# Nanobody design against a Pseudomonas NIPSNAP family protein

A phenylalanine on one of the target's helices is the landmark of this site, with acidic and polar residues nearby and a set of strands alongside. The target is a NIPSNAP family protein from an unclassified Pseudomonas, and the binder is a nanobody (VHH). Every structure and binding effect described here is computed, not measured.

Target sequence: MITCHLKYQIDPYQIEAFEHYSKLWIGIVNRMGGTHHGYFLPAEGASNVAYCLFSFPSLSDYERYRKESETDPECISTFALAQEKRFIVSSERTFLRPVLD

Starting nanobody: QVQLQESGGGLVQAGGSLRLSCAASGSISSYPYTGWYRQAPGKEREFVATIFSSGTTVYADSVKGRFTISRDNAKNTVYLQMNSLKPEDTAVYYCAVSEYSDGPSYSSYSYWGQGTQVTVSS

Predicted structure:
Amino acid sequence: MITCHLKYQIDPYQIEAFEHYSKLWIGIVNRMGGTHHGYFLPAEGASNVAYCLFSFPSLSDYERYRKESETDPECISTFALAQEKRFIVSSERTFLRPVLD
Amino acid sequence: QVQLQESGGGLVQAGGSLRLSCAASGSISSYPYTGWYRQAPGKEREFVATIFSSGTTVYADSVKGRFTISRDNAKNTVYLQMNSLKPEDTAVYYCAVSEYSDGPSYSSYSYWGQGTQVTVSS
């Protein structure tokens, strides 16, 4: 089991657009062999930082998901939405070993 | 490190066509995706088109049906064919490549060209 952690710098004036994007991507990961643990949007503190976590059985399963996403119609339209609206300023991806107890 | 050089910009009348080229100093096929962006004076840089290593293409709504992105891996060149040009298409056009296949993280474009001016007169 491997967990992908994403830290986003977002446009605080476009939080609703980012939330919509988040819901789409939760569905995508869950149907494409992953387990999405959710997006975490600003509540208190910094208004421009969000996180998400999702897991795959292995890094090779994640790589297969990434390759398949390049031809998946929903992934493509969700990518285009983010490029058009520009609610994501930057992101940082880290792979982690989960400890659950 | 890859270097990118755009060419093919210029002055064109509305309704006309231009083909932009983006030549890379290294293998462009080693990057997960390549894109075109544009910036009009006083505006923020905006997305135009992307081509993935798989060959899949994505376009901004404002150019869909008029612009076509393509790639020639043998020449390490990405093209933007621009048809039915409008005055609103006037901008400096930039090409960029990404080191990472991160999908939604377009801000991770790693290398940018210097830009080529496109001017569409009415």
């Amino acid at each position: 089991m491997i967990t992908c952690h994403l830290k986003y710098q977002i446009d605080p004036y476009q939080i609703e657009a980012f939330e919509h994007y988040s819901k789409l991507w939760i569905g995508i990961v869950n149907r494409m062999g992953g387990t999405h643990h959710g997006y975490f949007l600003p509540a208190e503190g910094a208004s421009n930082v969000a996180y998400c976590l999702f897991s795959f059985p292995s890094l090779s399963d994640y790589e297969r998901y990434r390759k398949e996403s390049e031809t998946d119609p929903e992934c493509i339209s969700t990518f285009a939405l983010a490029q058009e609206k520009r609610f994501i300023v930057s992101s940082e991806r880290t792979f982690l070993r989960p400890v659950l107890d | 490190q890859v270097q990118l050089q755009e060419s093919g910009g210029g002055l064109v009348q509305a309704g006309g066509s231009l083909r932009l080229s983006c030549a890379a100093s290294g293998s462009i096929s080693s990057y997960p995706y390549t894109g075109w962006y544009r910036q009009a004076p006083g505006k923020e840089r905006e997305f135009v088109a992307t081509i993935f290593s798989s060959g899949t293409t994505v376009y901004a709504d404002s150019v869909k049906g008029r612009f076509t992105i393509s790639r020639d891996n043998a020449k390490n060149t990405v093209y933007l064919q621009m048809n039915s040009l409008k005055p609103e298409d006037t901008a400096v056009y930039y090409c960029a490549v990404s080191e990472y296949s991160d999908g939604p993280s377009y801000s991770s474009y790693s290398y940018w060209g210097q830009g080529t001016q496109v001017t569409v007169s009415s």

Residues are numbered sequentially along each chain, not by an antibody scheme. In the starting model, binder T50, F52 and V58 of CDR2 lie against that phenylalanine, target F79. Binder S54 and T56 hydrogen-bond to target E70, the framework meets target Q83, E84 and R86, and CDR3 reaches target W25, R66 and S91. Each design is built on and compared with the template, the best design so far.

## 1. Y100R and Y106R

The Y100R/Y106R variant is predicted to bind far less strongly than the template. These CDR3 tyrosines only graze target R93 and Q83, respectively, yet the variant cannot be placed reliably on the target. Added positive charge near R93 may be unfavorable, though such light contacts explain little. The starting nanobody remains the template.

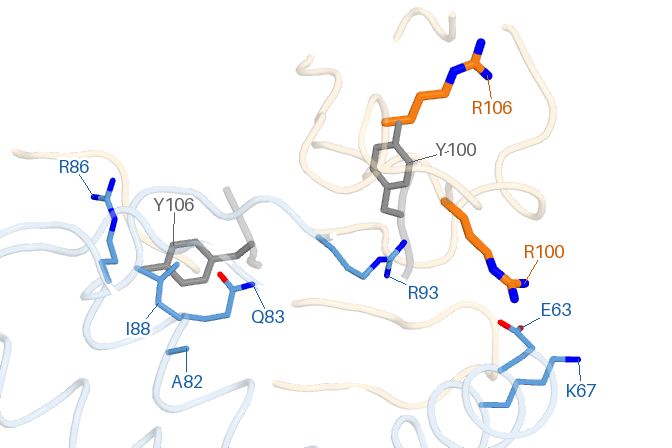
Y100R and Y106R overlaid on the template's pose near target Q83, R86 and R93, with old side chains gray, new ones orange and target residues blue. Each close-up shows one of several predicted models, with close polar atoms joined by dashes; some don't hold up in repeat predictions, and the text doesn't count them.

## 2. T50W and Y106L

Modeling suggests that, with T50W and Y106L, the binder loses much of its affinity. No dependable binding mode emerges. Binder T50 in CDR2 rests against target F79, where a tryptophan may be too bulky, while Y106 gives up only a glancing contact with target Q83. Neither substitution is kept.

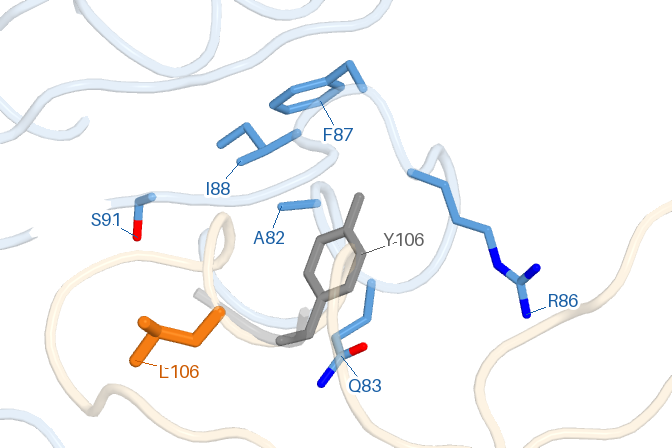
Y106L near target Q83, R86 and I88.

## 3. T50Y and D102Q

T50Y with D102Q seems, in the model, to diminish affinity sharply, leaving the pose uncertain. A large ring again replaces the compact threonine beside target F79. In CDR3, glutamine removes a negative charge at the fringe of target Y62, R66 and R93. Either change could be responsible, and both are dropped.

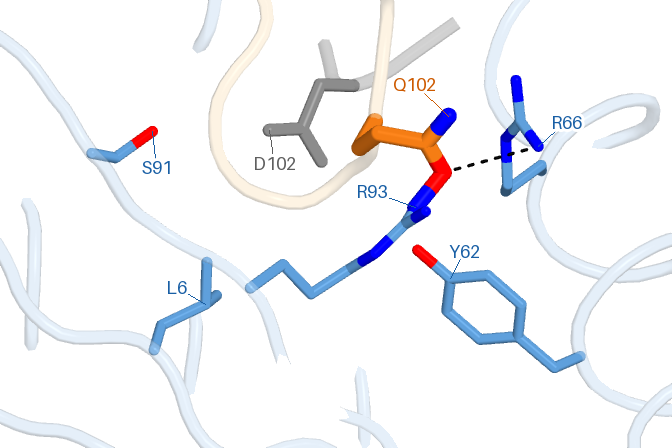
D102Q near target Y62, R66 and R93.

## 4. F52L, S53T, S54A and D102E

From what the model says, F52L, S53T, S54A and D102E together likely weaken binding greatly. The complex has no trustworthy pose. CDR2 gives up the F52 ring that lies against target E70 and F79, and the S54 hydroxyl that bonds to E70. Those losses may matter more than the conservative changes at lightly engaged binder positions 53 and 102. The template stands.

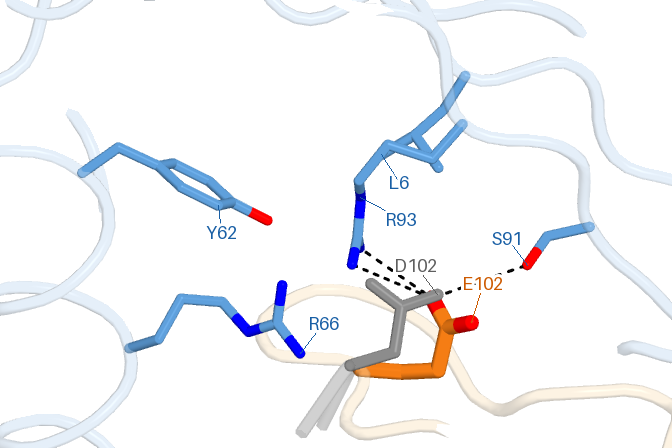
D102E near target Y62, R66 and R93.

## 5. S54K and S107N

Engineered into the template, S54K and S107N are predicted to tighten binding. Binder K54 trades the serine's hydrogen bond to target E70 for one to the K67 backbone, and its long side chain lies along target K67, E70 and T71. In CDR3, where S107 has no lasting contact, asparagine meets target I88 and bonds to the S91 backbone.

Binder Y100 also settles against target R93, and D102 bonds to target Y62, although the salt bridge from binder E44 to target R86 is lost. This design becomes the template.

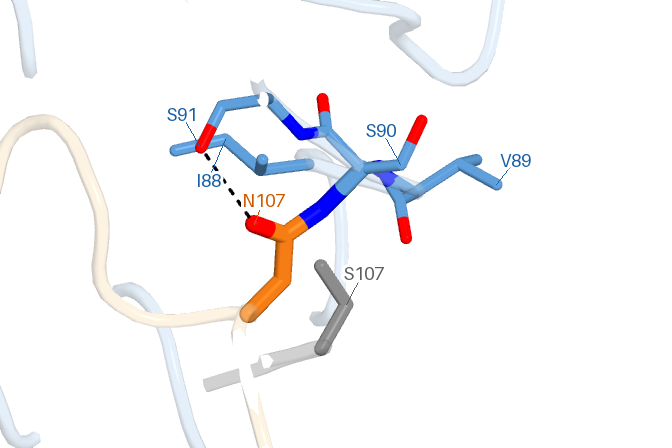
S107N beside target I88, V89, S90 and S91.

## 6. S101E and N107S

In silico, the affinity of the S101E/N107S variant declines relative to the template. CDR3 position 101 leaves target E70 and instead bonds through its backbone to target R93. Serine at binder 107 still touches target I88 but lacks the bond to the S91 backbone. Binder D102 also loses its hydrogen bond to target Y62 and its salt bridge to R93, so a weaker polar network may explain the decline. Both substitutions are discarded.

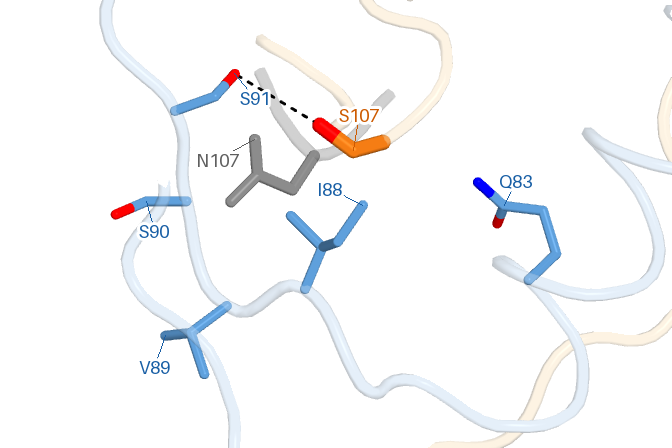
N107S beside target I88 and S91.

## 7. K54S, S101I, S108D and Y109A

The variant with K54S, S101I, S108D and Y109A is expected to bind more strongly than the template. The pose shifts, and binder I101 lies against target S69 and F79, offering a nonpolar surface to the aromatic ring. Binder D108 meets target S90 and bonds to the S91 backbone, where serine only brushes S91. The restored S54 bonds to target E70, while A109 gives up a marginal contact with target Q83.

Binder P104 also reaches target F79, and the E44 salt bridge to target R86 returns. No single substitution can be credited, and all four enter the template.

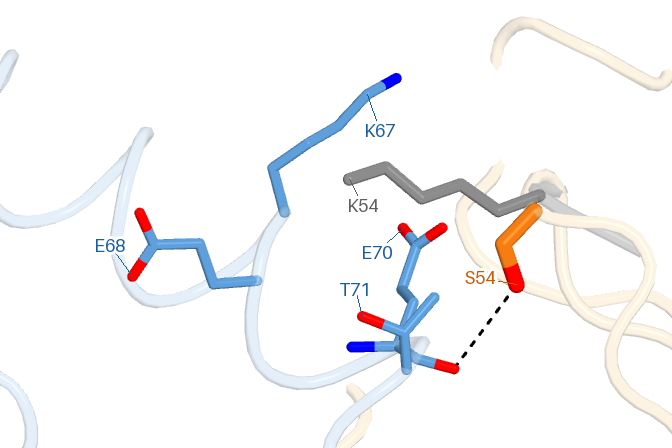
K54S near target K67, E70 and T71.

## 8. T50N and I101L

Modeling suggests a large loss of affinity upon T50N and I101L. Binder N50 gains a hydrogen bond to target Q83 but leaves F79. Leucine at 101 still touches target F79, with E70 replacing S69 as its other partner. Binder P104 loses target F79, and F52 loses target E70. The new polar bond apparently cannot make up for poorer packing around the ring, and the template is unchanged.

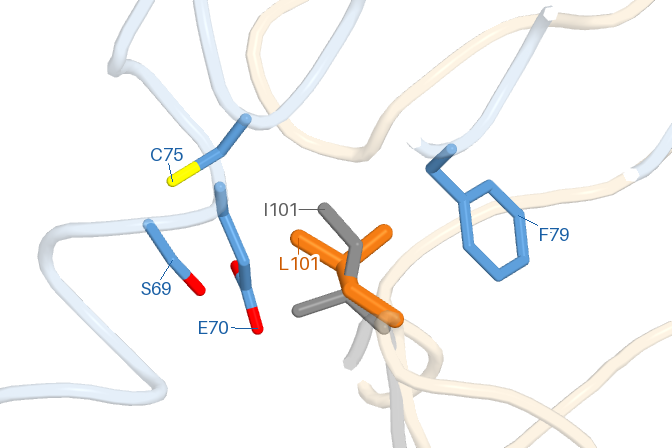
I101L near target S69, E70 and F79.

## 9. F52L, I101D, S105D and N107P

Together, F52L, I101D, S105D and N107P are predicted to diminish affinity severely. No convincing complex forms. Binder F52 and I101, both in contact with target F79, become smaller or charged. Another charge replaces binder S105, which lies along target I88 and S90 and bonds to the V89 backbone, and proline may constrain CDR3. The causes cannot be separated, and nothing is carried forward.

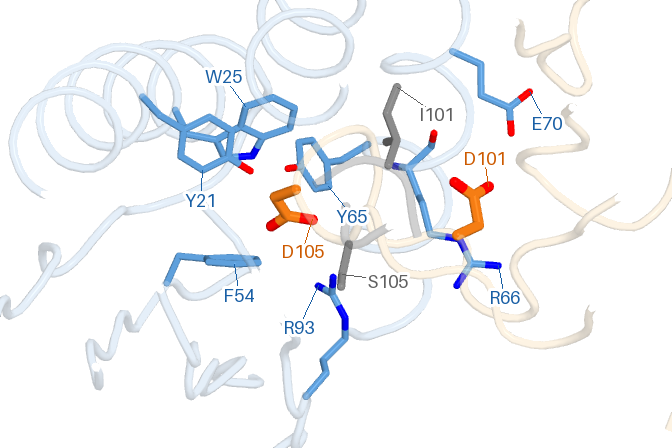
S105D and I101D overlaid on the template's pose near target Y21, W25, R66 and R93.

## 10. P32A and T56N

According to the model, P32A with T56N likely enhances binding. Binder N56 in CDR2 keeps the threonine's contact with target I76 and adds a hydrogen bond to the E70 backbone, a natural role for an amide. Position 32 in CDR1 stays peripheral, so any effect there is probably indirect.

Binder Y37, Y100 and I101 gain packing against target Q83, Y62 and W25, respectively, while binder R45 loses its backbone bond to target R86. The pair joins the template.

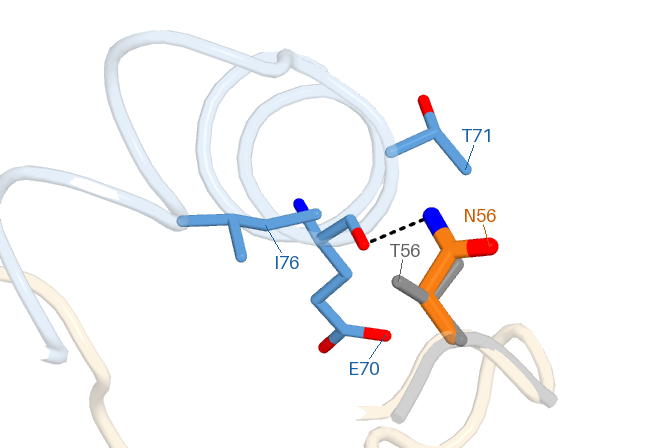
T56N beside target E70, T71 and I76.

## 11. I101F and D108S

Introduced into the template, I101F and D108S loosen predicted binding. Binder I101 fits among target W25, S69, C75 and F79, whereas phenylalanine keeps S69 and F79 but exchanges the others for E70. Serine at 108 lets go of target S90 and S91. The pose shifts and binder V58 moves from target F79 to I76, suggesting that the larger ring or the lost strand contact unsettles the fit. Neither change is retained.

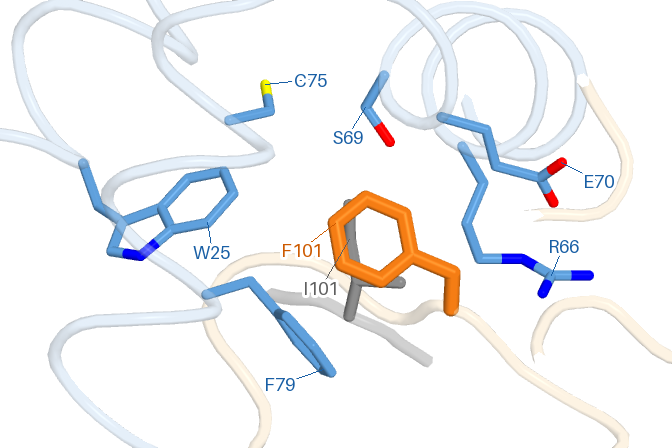
I101F among target W25, S69, E70, C75 and F79.

## 12. V58G and D108S

The computed affinity of the V58G/D108S variant falls far below the template's. Glycine removes the side chain covering target F79 and A80, and S108 again has no stable contact with the strand. In the shifted pose, binder D61 gains a salt bridge to target K85, but T50 loses target F79 and S53 loses its bond to target E70. The steeper drop than in design 11 hints that V58 matters. The template stays.

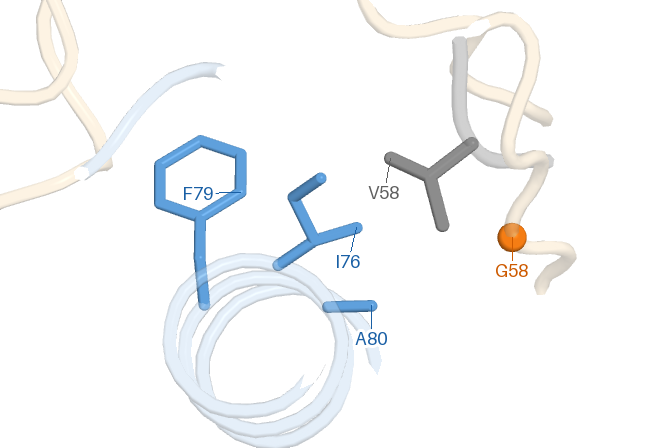
V58G near target I76, F79 and A80.

## 13. Y33W and G103Y

It seems from the model that the Y33W/G103Y variant binds less strongly than the template. Either ring at CDR1 position 33 touches target F79. Tyrosine at CDR3 position 103 reaches target L6, Y8, S91 and R93 and bonds to R93, but the glycine's backbone bond to S91 disappears. Binder I101 also loses target W25, and S54 and N56 lose contacts with target E70. Filling this space may displace the rest of the interface, and the pair is set aside.

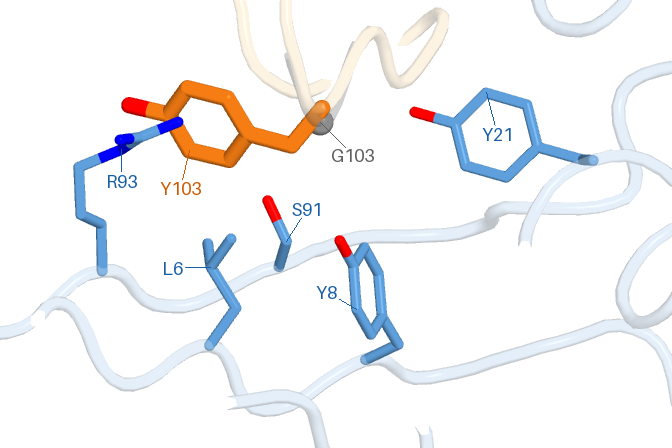
G103Y among target L6, Y8, S91 and R93.

## 14. F52V and Y100W

With F52V and Y100W, modeling suggests that affinity drops steeply. Binder W100 keeps target Y62, R66 and R93 and adds F95, but the smaller V52 holds only target F79 and loses I76. The N56 bond to target E70 and the I101 contact with target W25 also vanish. As with F52L, a smaller side chain may leave the helix poorly covered. The template is kept.

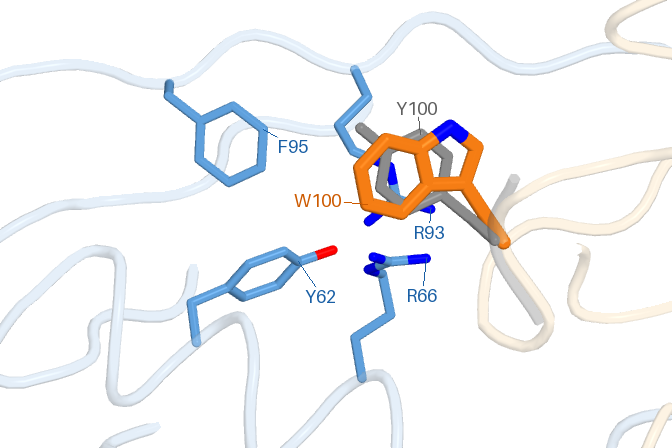
Y100W beside target Y62, R66, R93 and F95.

## 15. S30K, I101D, S105E and N107P

S30K, I101D, S105E and N107P appear in silico to diminish affinity greatly. The pose changes, and binder D101 leaves the isoleucine's largely nonpolar niche for a backbone bond to target R93. Binder E105 moves from target I88, V89 and S90 to Y21 and W25. Binder P107 only skims target F79 and Q83, K30 stays out of contact, and Y100 loses target Y62 and R93. The new charges may be driving CDR3 from its seat, and none of the four is adopted.

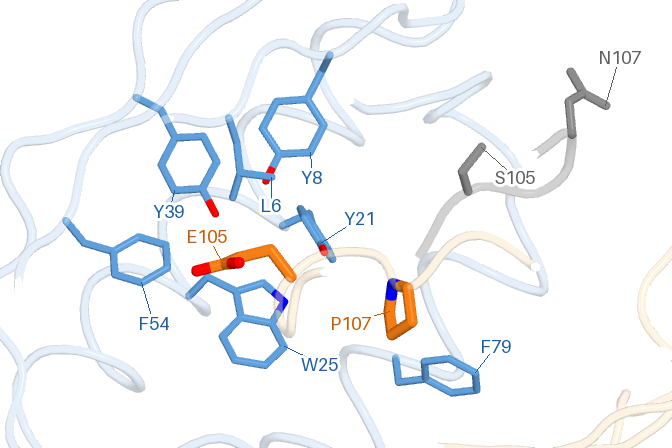
S105E and N107P near target Y21, W25 and F79, with the template overlaid on the new pose.

## 16. G103I and D108Q

The model indicates that G103I with D108Q likely diminishes binding. Binder Q108 preserves the aspartate's contacts with target S90 and S91. Binder I103 touches target L6, S91 and R93 but lacks the backbone bond to S91, while S105 loses its bond to target V89 and I101 loses target W25. The resemblance to design 13 suggests that bulk at 103 disturbs the loop. The template is unchanged.

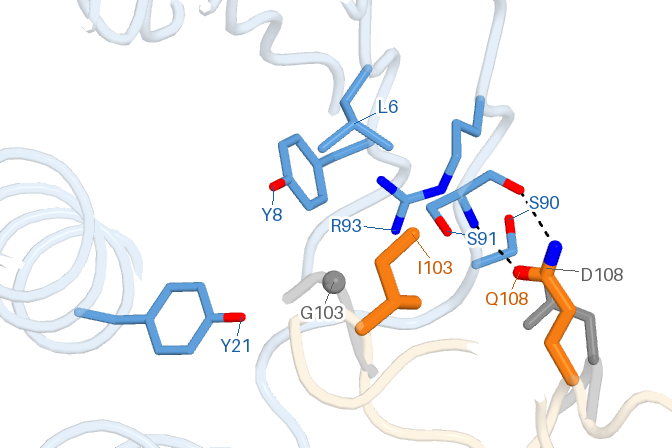
G103I and D108Q near target L6, S90, S91 and R93.

## 17. A32N, Y33I, N56L and S105Q

Built into the template, A32N, Y33I, N56L and S105Q are predicted to loosen binding drastically. The binder's placement becomes unreliable. Beside the peripheral position 32, Y33I removes a ring from target F79. Leucine cannot make the N56 side-chain bond to target E70, and glutamine may be too long for the place of S105 along target I88, V89 and S90. All four are dropped.

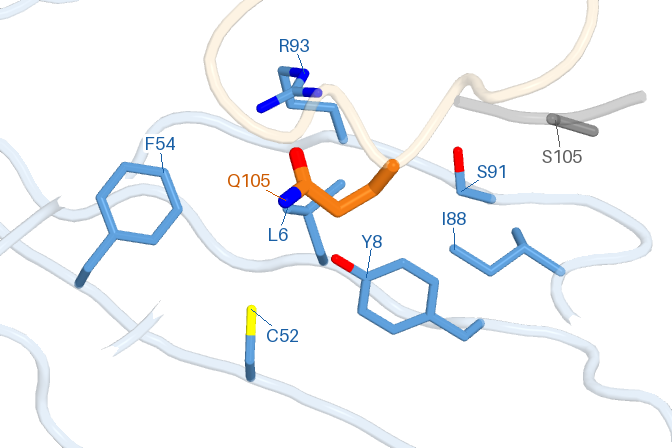
S105Q overlaid on the template's pose near target I88, S91 and R93.

## 18. N56D and I101V

In silico, the N56D/I101V variant's affinity declines sharply relative to the template. Aspartate lacks the amide's hydrogen-bond donor, and binder D56 loses the target E70 backbone and hardly reaches I76. The shorter V101 touches target E70 and F79 but loses W25, S69 and C75. The shifted pose brings salt bridges from binder K64 to target E84 and from binder D102 to target R66, which apparently do not compensate. Neither substitution is kept.

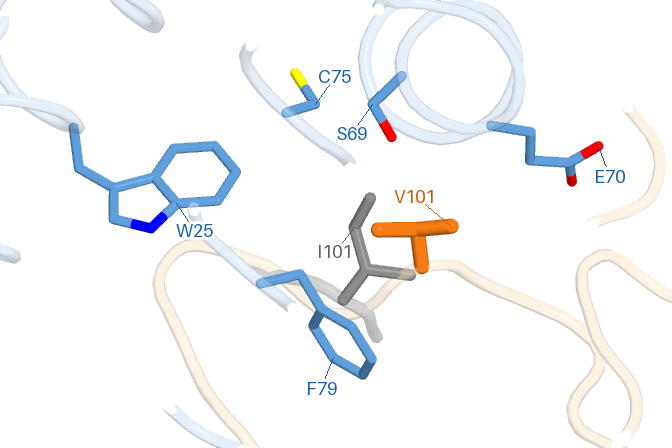
I101V among target W25, S69, E70, C75 and F79.

## The best design

Design 10 is the best overall, with a confidently modeled interface and far stronger predicted binding than the start. It carries P32A, T56N, S101I, S107N, S108D and Y109A.

Final sequence: QVQLQESGGGLVQAGGSLRLSCAASGSISSYAYTGWYRQAPGKEREFVATIFSSGNTVYADSVKGRFTISRDNAKNTVYLQMNSLKPEDTAVYYCAVSEYIDGPSYNDASYWGQGTQVTVSS

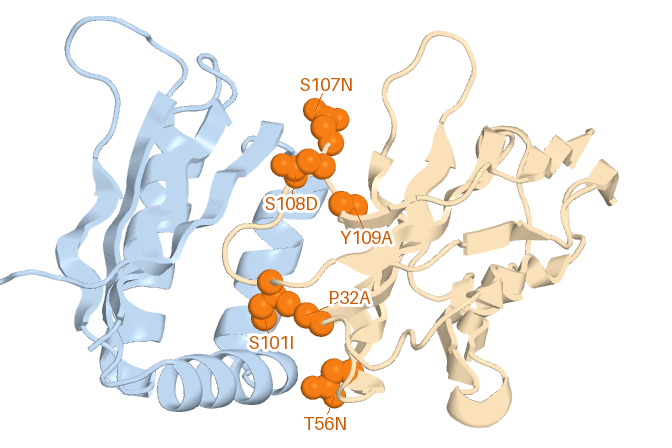
The final complex, with the target pale blue, the binder pale orange and side chains that differ from the start as orange spheres.

## What this target wants

The predictions favor close packing around target F79, supplied by aromatic Y33 and F52, compact T50, and nonpolar V58, I101 and P104 on the binder. Isoleucine appears best suited to position 101, where it also reaches target W25, S69 and C75. Around target E70, the favored binder residues are neutral hydrogen-bond donors: S53, S54 and N56. Framework Y37 and F47 cover target Q83.

Along the target strand from V89 to S91, the models favor glycine at binder 103, a small serine at 105, and a polar side chain at 108 that reaches the backbone, such as aspartate. Binder Y100 lies against target Y62, R66 and R93, and acidic D102 pairs with R93.

The predictions argue against large rings at binder 50, smaller side chains at 52 or 58, acidic residues at 56, 101 or 105, and bulk at 103. Every design changes several residues, so these preferences remain inferences. Across them, new contacts bring no predicted gain when they come at the expense of the fit around target F79 and E70.